# Exploring replacements in a minibinder for ribonuclease HII

The target is bacterial ribonuclease HII.

Target sequence: MIPKPDLTYEKELWSAYSLIAGMDEAGRGALAGPVCVGTVILPKNHPLLLEALSGVHDSKQLTPRKRSELVPIIKETVLAWGVGFASAEEIDLLGIVPATRLAANRALEALPQLPDYLLTDFRLELPELDVPQTAIVKGDQRSLSIACASILAKTARDTLMQELDVSYPEYGFASHKGYGTARHRRSIEKHGHSPVHRKTFKFHDADEDEE

Starting binder sequence: GKARFIEALIALARQHSGEVRARIARFAVRVAMVPDGDSMVARIERLYEQAQRDLQNYYNEVAASPSGDSDLLRSIEEAKRAIERHYRAFVADS

The two are predicted to dock like this:
Amino acid sequence: MIPKPDLTYEKELWSAYSLIAGMDEAGRGALAGPVCVGTVILPKNHPLLLEALSGVHDSKQLTPRKRSELVPIIKETVLAWGVGFASAEEIDLLGIVPATRLAANRALEALPQLPDYLLTDFRLELPELDVPQTAIVKGDQRSLSIACASILAKTARDTLMQELDVSYPEYGFASHKGYGTARHRRSIEKHGHSPVHRKTFKFHDADEDEE
Amino acid sequence: GKARFIEALIALARQHSGEVRARIARFAVRVAMVPDGDSMVARIERLYEQAQRDLQNYYNEVAASPSGDSDLLRSIEEAKRAIERHYRAFVADS
Repeated sequence: MIPKPDLTYEKELWSAYSLIAGMDEAGRGALAGPVCVGTVILPKNHPLLLEALSGVHDSKQLTPRKRSELVPIIKETVLAWGVGFASAEEIDLLGIVPATRLAANRALEALPQLPDYLLTDFRLELPELDVPQTAIVKGDQRSLSIACASILAKTARDTLMQELDVSYPEYGFASHKGYGTARHRRSIEKHGHSPVHRKTFKFHDADEDEE
Repeated sequence: GKARFIEALIALARQHSGEVRARIARFAVRVAMVPDGDSMVARIERLYEQAQRDLQNYYNEVAASPSGDSDLLRSIEEAKRAIERHYRAFVADS
């Protein structure tokens, strides 16, 4: 049984901090398309918050249909949310870690107010931001705010990959979302890189699925 | 006022289960986020109308299902009536 996220981290922090942003990324390991970061601030200390967001789970455990249904629920139930992207070109220019941080800063800029604490997925650290933060291993299985952020990031990125599939239909982006599946690798071998491919990534640098 | 309305919604959610409880809970959370002030009653009215539409849409989905779960349909109807009653009490106090 995969654990559901809860409010354990948030409740510990709510004694000292009011605006706690959960953050997670999508698309770090893909061969094409942007990296995306989602961020969510939950309303603190509501006794029904878990029930209100009861469908929220690790985004990899949810079907695409269920993720799509949860997006408006999350956006209408949380105190604030934001999404930010860094393009394949920015990834090639900066490297994946700085580009992911750029996407994270763009997500934070979308908030009406900067948070006073960050709860991030383990791989996402913002060391130049002067805000206290905790990185959590498997954060989307443990923190409700990270889980909400994960769903927003994944859905926003998947929508953009579907749009790119219209522009570059030869690669199968609607299906594999830019990850290094056998189909995607064959398409690159046949057609070369599109303008939205991460040209500095080699096949062994990319995940075959988004794990 | 608003605090009494929220307390009534929390109690109502606890009398229901599953997707009905979740929908009442979301309404209660959304009401709690509305700031006090001149627009509060209008904002809560819009949230109330949305909550009633969401429950009616869920009713219609269940009613169209081959199983036609009558206990669930009754639960949805009971939730809609109770929300309306508490909303009317909130308006009367405002």

All structures and binding effects described here are computed predictions; none come from measurements.

## Gln50 to Lys and Gly68 to Arg

Problem: The starting design is the first reference. Its Gln50, in helix 3, hydrogen-bonds to target Glu76, while Gly68, in a loop, makes no lasting target contact. Is predicted binding lost with Lys50 and Arg68?

Solution: No, it's gained, and this variant becomes the reference. Lys50 forms a salt bridge with Glu76, and Arg68 stays off the target. Pairing opposite charges plausibly helps, though neither replacement is tested alone.

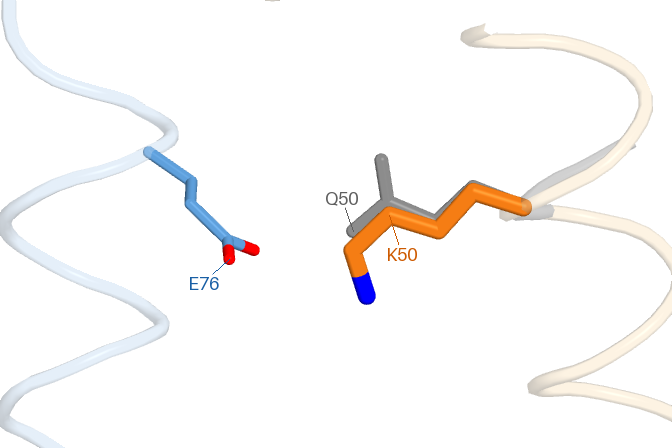
Gln50 to Lys beside target Glu76, with the old side chain gray, the new one orange and target residues blue. The close-ups each come from a single predicted structure, whose polar contacts are dashed; the discussion ignores those that don't recur across predictions.

## Arg30 to His

Problem: Binder Arg30, in helix 2, lies against target Glu76, forms a salt bridge with it, and hydrogen-bonds to its backbone and to Thr77. Consider His here. Does it raise, lower, or preserve predicted binding?

Solution: It lowers it sharply. His30 touches both residues and keeps the Thr77 hydrogen bond, but both polar links to Glu76 disappear, and binder Val29 loses Thr77. Histidine, shorter and mostly neutral, probably lacks the necessary reach and charge.

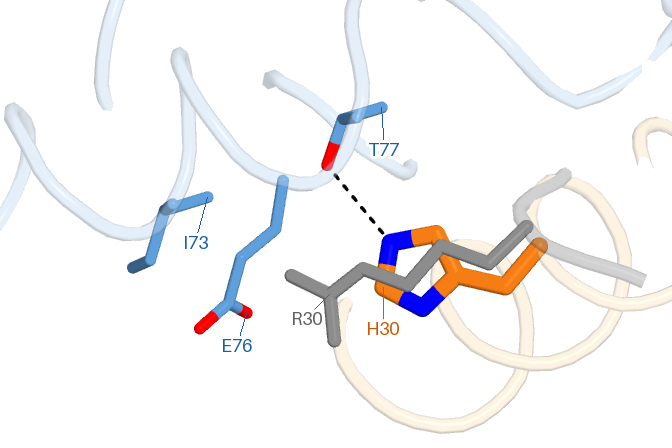
Arg30 to His, with target Ile73, Glu76 and Thr77.

## Met33 to Asp

Problem: Binder Met33, in helix 2, nestles against target Pro43, Thr77, Val78 and Leu79. Would the Asp33 variant be a stronger or a weaker candidate for binding?

Solution: Much weaker, the prediction suggests. Asp33 touches only Pro43, and binder Val29 and Arg30 lose their links to Thr77. A new hydrogen bond from the backbone of binder Ala28 to target His46 does not compensate. A short, charged side chain likely suits this largely nonpolar patch poorly.

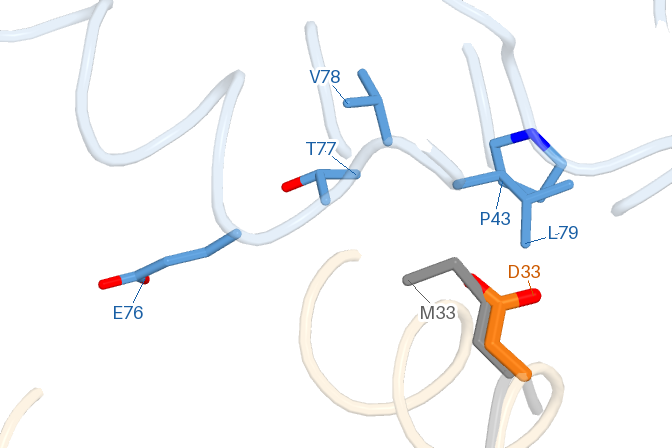
Met33 to Asp, with target Pro43, Thr77, Val78 and Leu79.

## Val29 to Tyr

Problem: Binder Val29, in helix 2, sits against target His46, Leu49 and Thr77. How does Tyr here affect the computed thermodynamic favourability of binding?

Solution: It goes down steeply. The variant has no reliable bound model, so its contacts are unknown. The aromatic ring may be too large for the space valine fills.

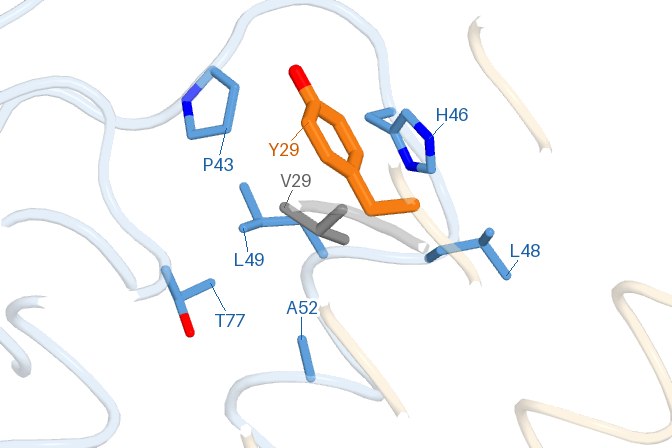
Val29 to Tyr, with target residues including His46, Leu49 and Thr77.

## Ala13 to Ser and Val29 to Asp

Problem: Binder Ala13, in helix 1, touches target Leu48, and Val29 meets target His46, Leu49 and Thr77. Is predicted binding lost with Ser13 and Asp29?

Solution: Yes, it declines greatly, and the binder cannot be placed with confidence. Burying a charge at position 29 is probably costly, but the polar serine beside Leu48 may share responsibility.

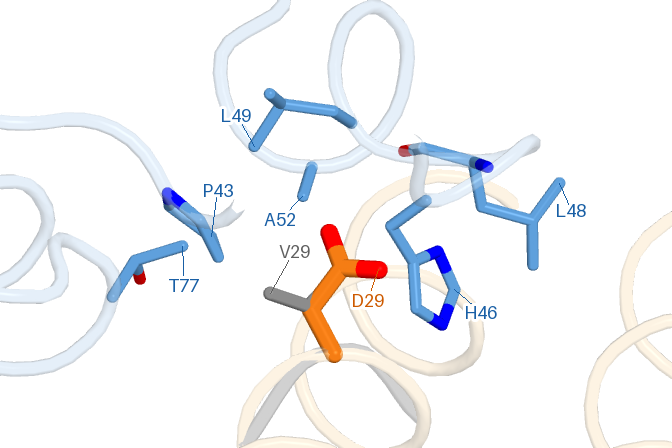
Val29 to Asp, laid onto the earlier design's pose, with target residues including His46, Leu49 and Thr77.

## Ile10 to Leu and Ala22 to Val

Problem: Binder Ile10, in helix 1, contacts target His46, Pro47 and Leu48. Ala22, in helix 2, grazes target Glu51, Ala52 and Ser54. Consider Leu10 with Val22. Do they raise, lower, or preserve predicted binding?

Solution: They lower it greatly. Leu10 loses His46, binder Val29 loses Thr77, and Val22 grazes the same residues as before. These small shifts hardly explain so large a drop, and neither replacement can be singled out.

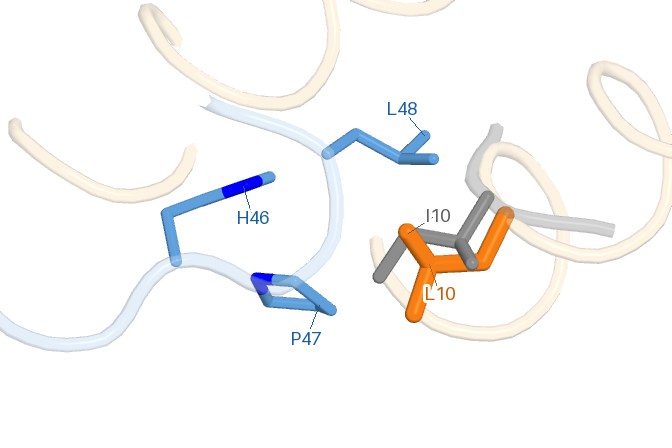
Ile10 to Leu, with target His46, Pro47 and Leu48.

## Ala32 to Ser

Problem: Binder Ala32, in helix 2, just brushes His46 in a target loop. Would the Ser32 variant be a stronger or a weaker candidate?

Solution: Stronger, by prediction, and it becomes the reference. Ser32 still only brushes His46, so its contacts do not explain the gain. A small polar group may simply suit this edge of the interface.

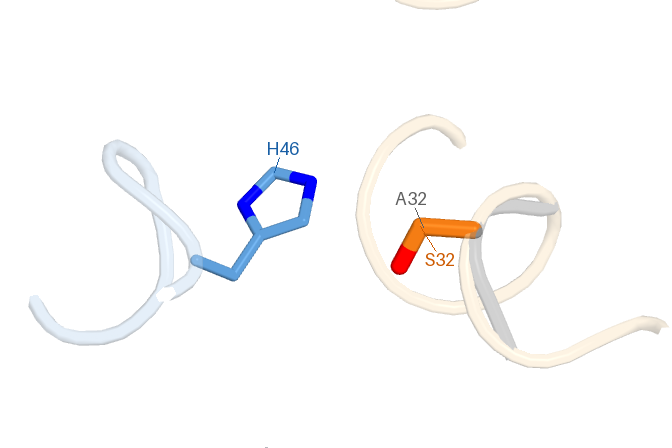
Ala32 to Ser, beside target His46.

## Arg26 to Ile and Arg30 to Asn

Problem: Binder Arg26, in helix 2, rests on target Ala52 and Ile73 and hydrogen-bonds to the Ala52 backbone. Arg30 binds target Glu76 and Thr77. How do Ile26 and Asn30 affect the modelled favourability of binding?

Solution: It falls a long way. Ile26 touches Ala52, Ile73 and Glu76, but its side chain cannot hydrogen-bond. Asn30 scarcely reaches Glu76 or Thr77, and binder Met33 loses target Leu79. Losing both arginines' polar links is the likely cause, though their shares cannot be separated.

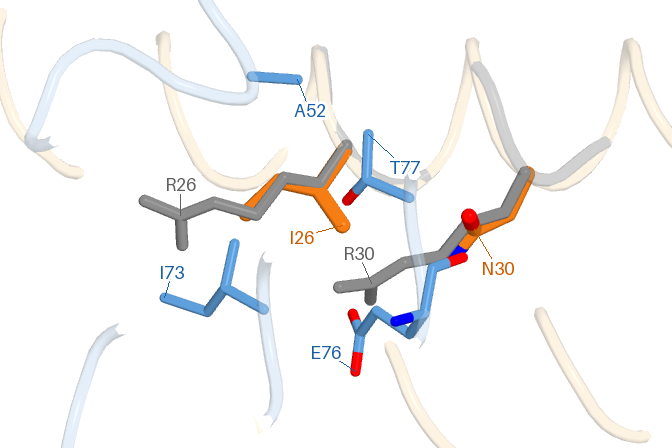
Arg26 to Ile and Arg30 to Asn, with target Ala52, Ile73, Glu76 and Thr77.

## Ile10 to Val and Val91 to Leu

Problem: In the current reference, binder Ile10 touches target Pro47 and Leu48, while Val91, in helix 4, has no stable target contact. Is predicted binding lost with Val10 and Leu91?

Solution: No, it's preserved, and the reference stays. Val10 keeps both contacts, and Leu91 gains none. Valine, branched like isoleucine, apparently covers this target loop well enough.

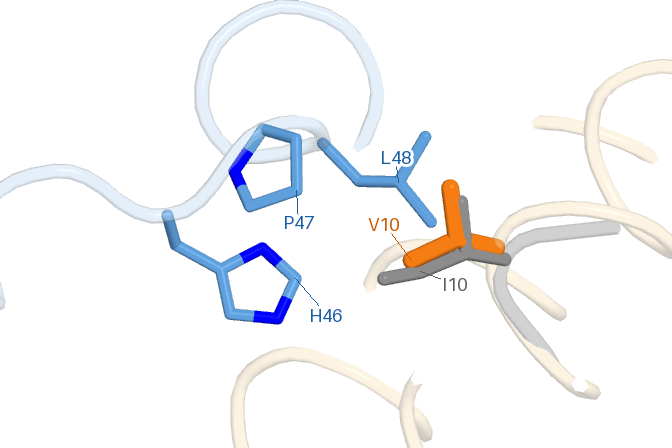
Ile10 to Val, with target His46, Pro47 and Leu48.

## Leu9 to Glu and Arg30 to Ala

Problem: Binder Leu9, in helix 1, lightly touches target Leu48, and Arg30 engages target Glu76 and Thr77. Consider Glu9 with Ala30. Do they raise, lower, or preserve expected binding?

Solution: They lower it severely. Glu9 still skims Leu48, but Ala30 has no lasting target contact. This fits the earlier losses on replacing Arg30, although the new charge at position 9 could contribute.

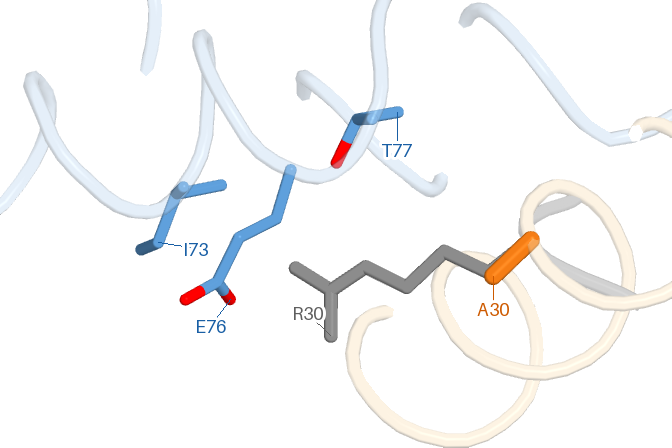
Arg30 to Ala, with target Ile73, Glu76 and Thr77.

## Asp38 to Pro

Problem: Binder Asp38 lies in a loop with no persistent target contact. Would the Pro38 variant be a stronger or a weaker candidate?

Solution: Neither; it is predicted to be about equivalent, and is not carried forward. Pro38 also stays clear of the target, and the loop presumably accommodates its rigid ring.

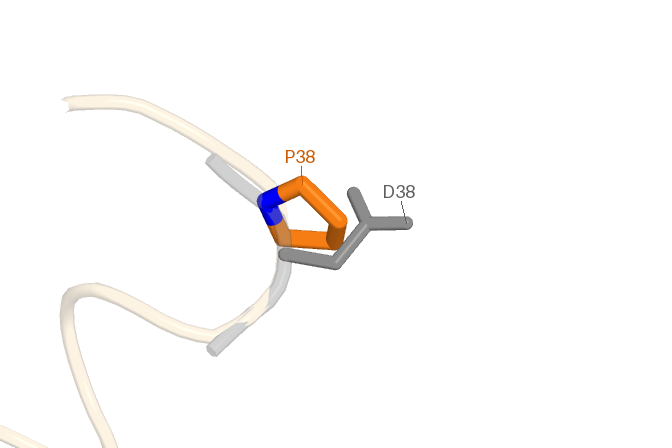
Asp38 to Pro, with no target residue close enough to draw.

## His86 to Leu

Problem: Binder His86, in helix 4, makes no regular contact with the target. How does Leu here affect the computed favourability of binding?

Solution: It is essentially unaffected, so the reference stands. Leu86 makes no contact either, and its nonpolar surface probably has nothing to offer the interface.

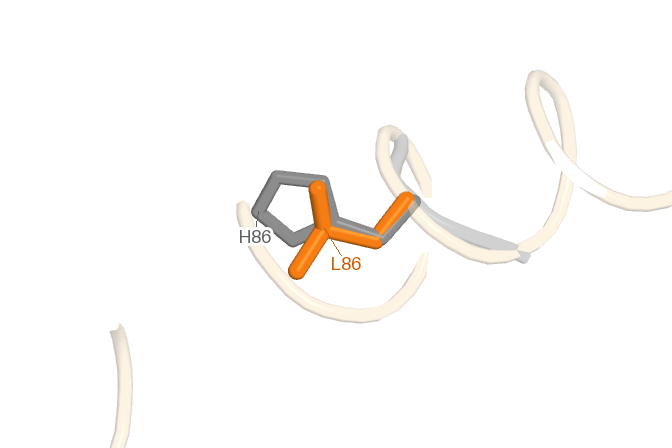
His86 to Leu, with no target residue near enough to show.

## Ile10 to Val

Problem: Binder Ile10 leans on target Pro47 and Leu48. Is predicted binding lost with Val10 alone?

Solution: No, it's preserved, and the reference keeps Ile10. This time Val10 touches only Leu48, which suggests that the Pro47 contact matters little.

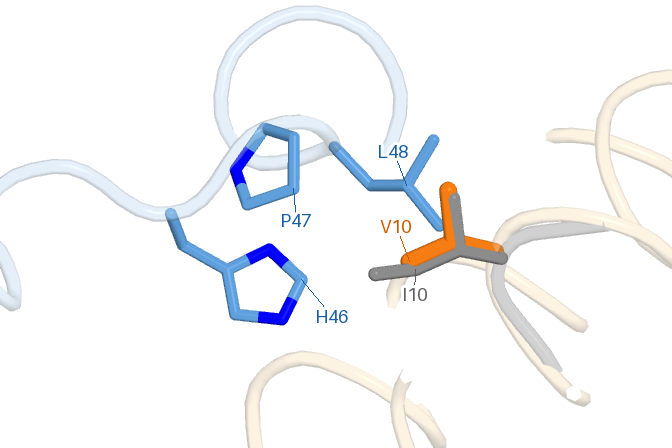
Ile10 to Val on its own, with target His46, Pro47 and Leu48.

## Glu61 to Ala and Val91 to Leu

Problem: Neither binder Glu61, in helix 3, nor Val91, in helix 4, stays in contact with the target. Consider Ala61 with Leu91. Do they raise, lower, or preserve predicted binding?

Solution: They preserve it, and the reference is unchanged. Neither new residue engages the target, and both are well suited to helices, so the fold is probably undisturbed.

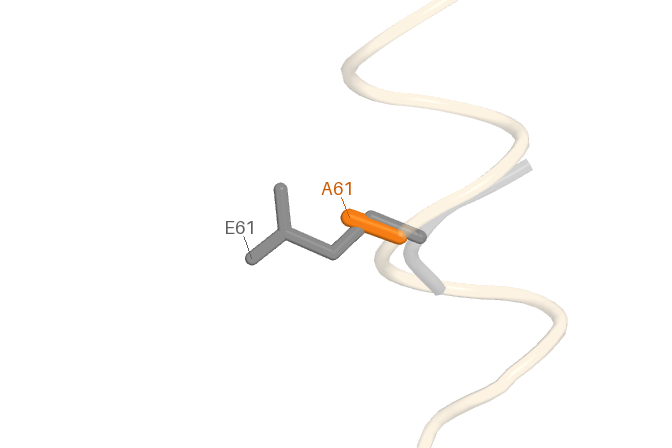
Glu61 to Ala, with no target residue within drawing range.

## Ala25 to Pro and Met33 to Gln

Problem: Binder Ala25, in helix 2, fits against target Leu48, Glu51 and Ala52. Met33 covers target Pro43, Thr77, Val78 and Leu79. Would the variant with Pro25 and Gln33 be a stronger or a weaker candidate?

Solution: Far weaker, it is predicted, and no dependable bound structure emerges. Proline may distort the main binding helix, while glutamine brings a polar amide to a largely nonpolar patch. Either could account for the loss.

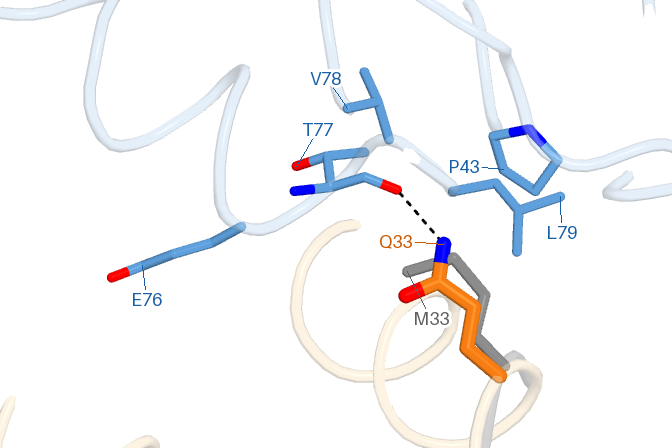
Met33 to Gln, with target Pro43, Thr77, Val78 and Leu79.

## What the target wants from a binder

The best design carries Ala32 to Ser, Gln50 to Lys and Gly68 to Arg. Its interface is modelled confidently, and its predicted binding is far better than the starting design's.

Final binder sequence: GKARFIEALIALARQHSGEVRARIARFAVRVSMVPDGDSMVARIERLYEKAQRDLQNYYNEVAASPSRDSDLLRSIEEAKRAIERHYRAFVADS

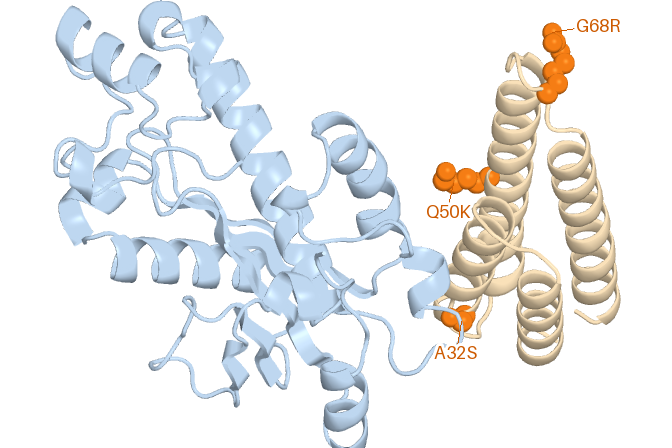
The final complex, with the target pale blue, the binder pale orange and the side chains that differ from the start as orange spheres.

Binder helix 2 carries most of the interface. The predictions favor long, positive side chains around target Glu76: above all Arg30, probably supported by Lys50. They favor compact, nonpolar Val29 against target His46, Leu48, Leu49 and Thr77, and long, nonpolar Met33 across target Pro43 and Thr77 to Leu79. Beside target His46, position 32 does better with serine than alanine.

Binder Ala13 and Ala25 against target Leu48, and Arg26 at target Ala52, seem worth keeping, though none is replaced alone. Position 10 accepts isoleucine or valine, and the replacements at 38, 61, 86 and 91, off the interface, make little difference.

The predictions argue against shortening and neutralising Arg30, putting a bulky ring at position 29, or placing an acid at 33. With less certainty, they also discourage an acid at 29, glutamine at 33, proline at 25, and Leu10 together with Val22.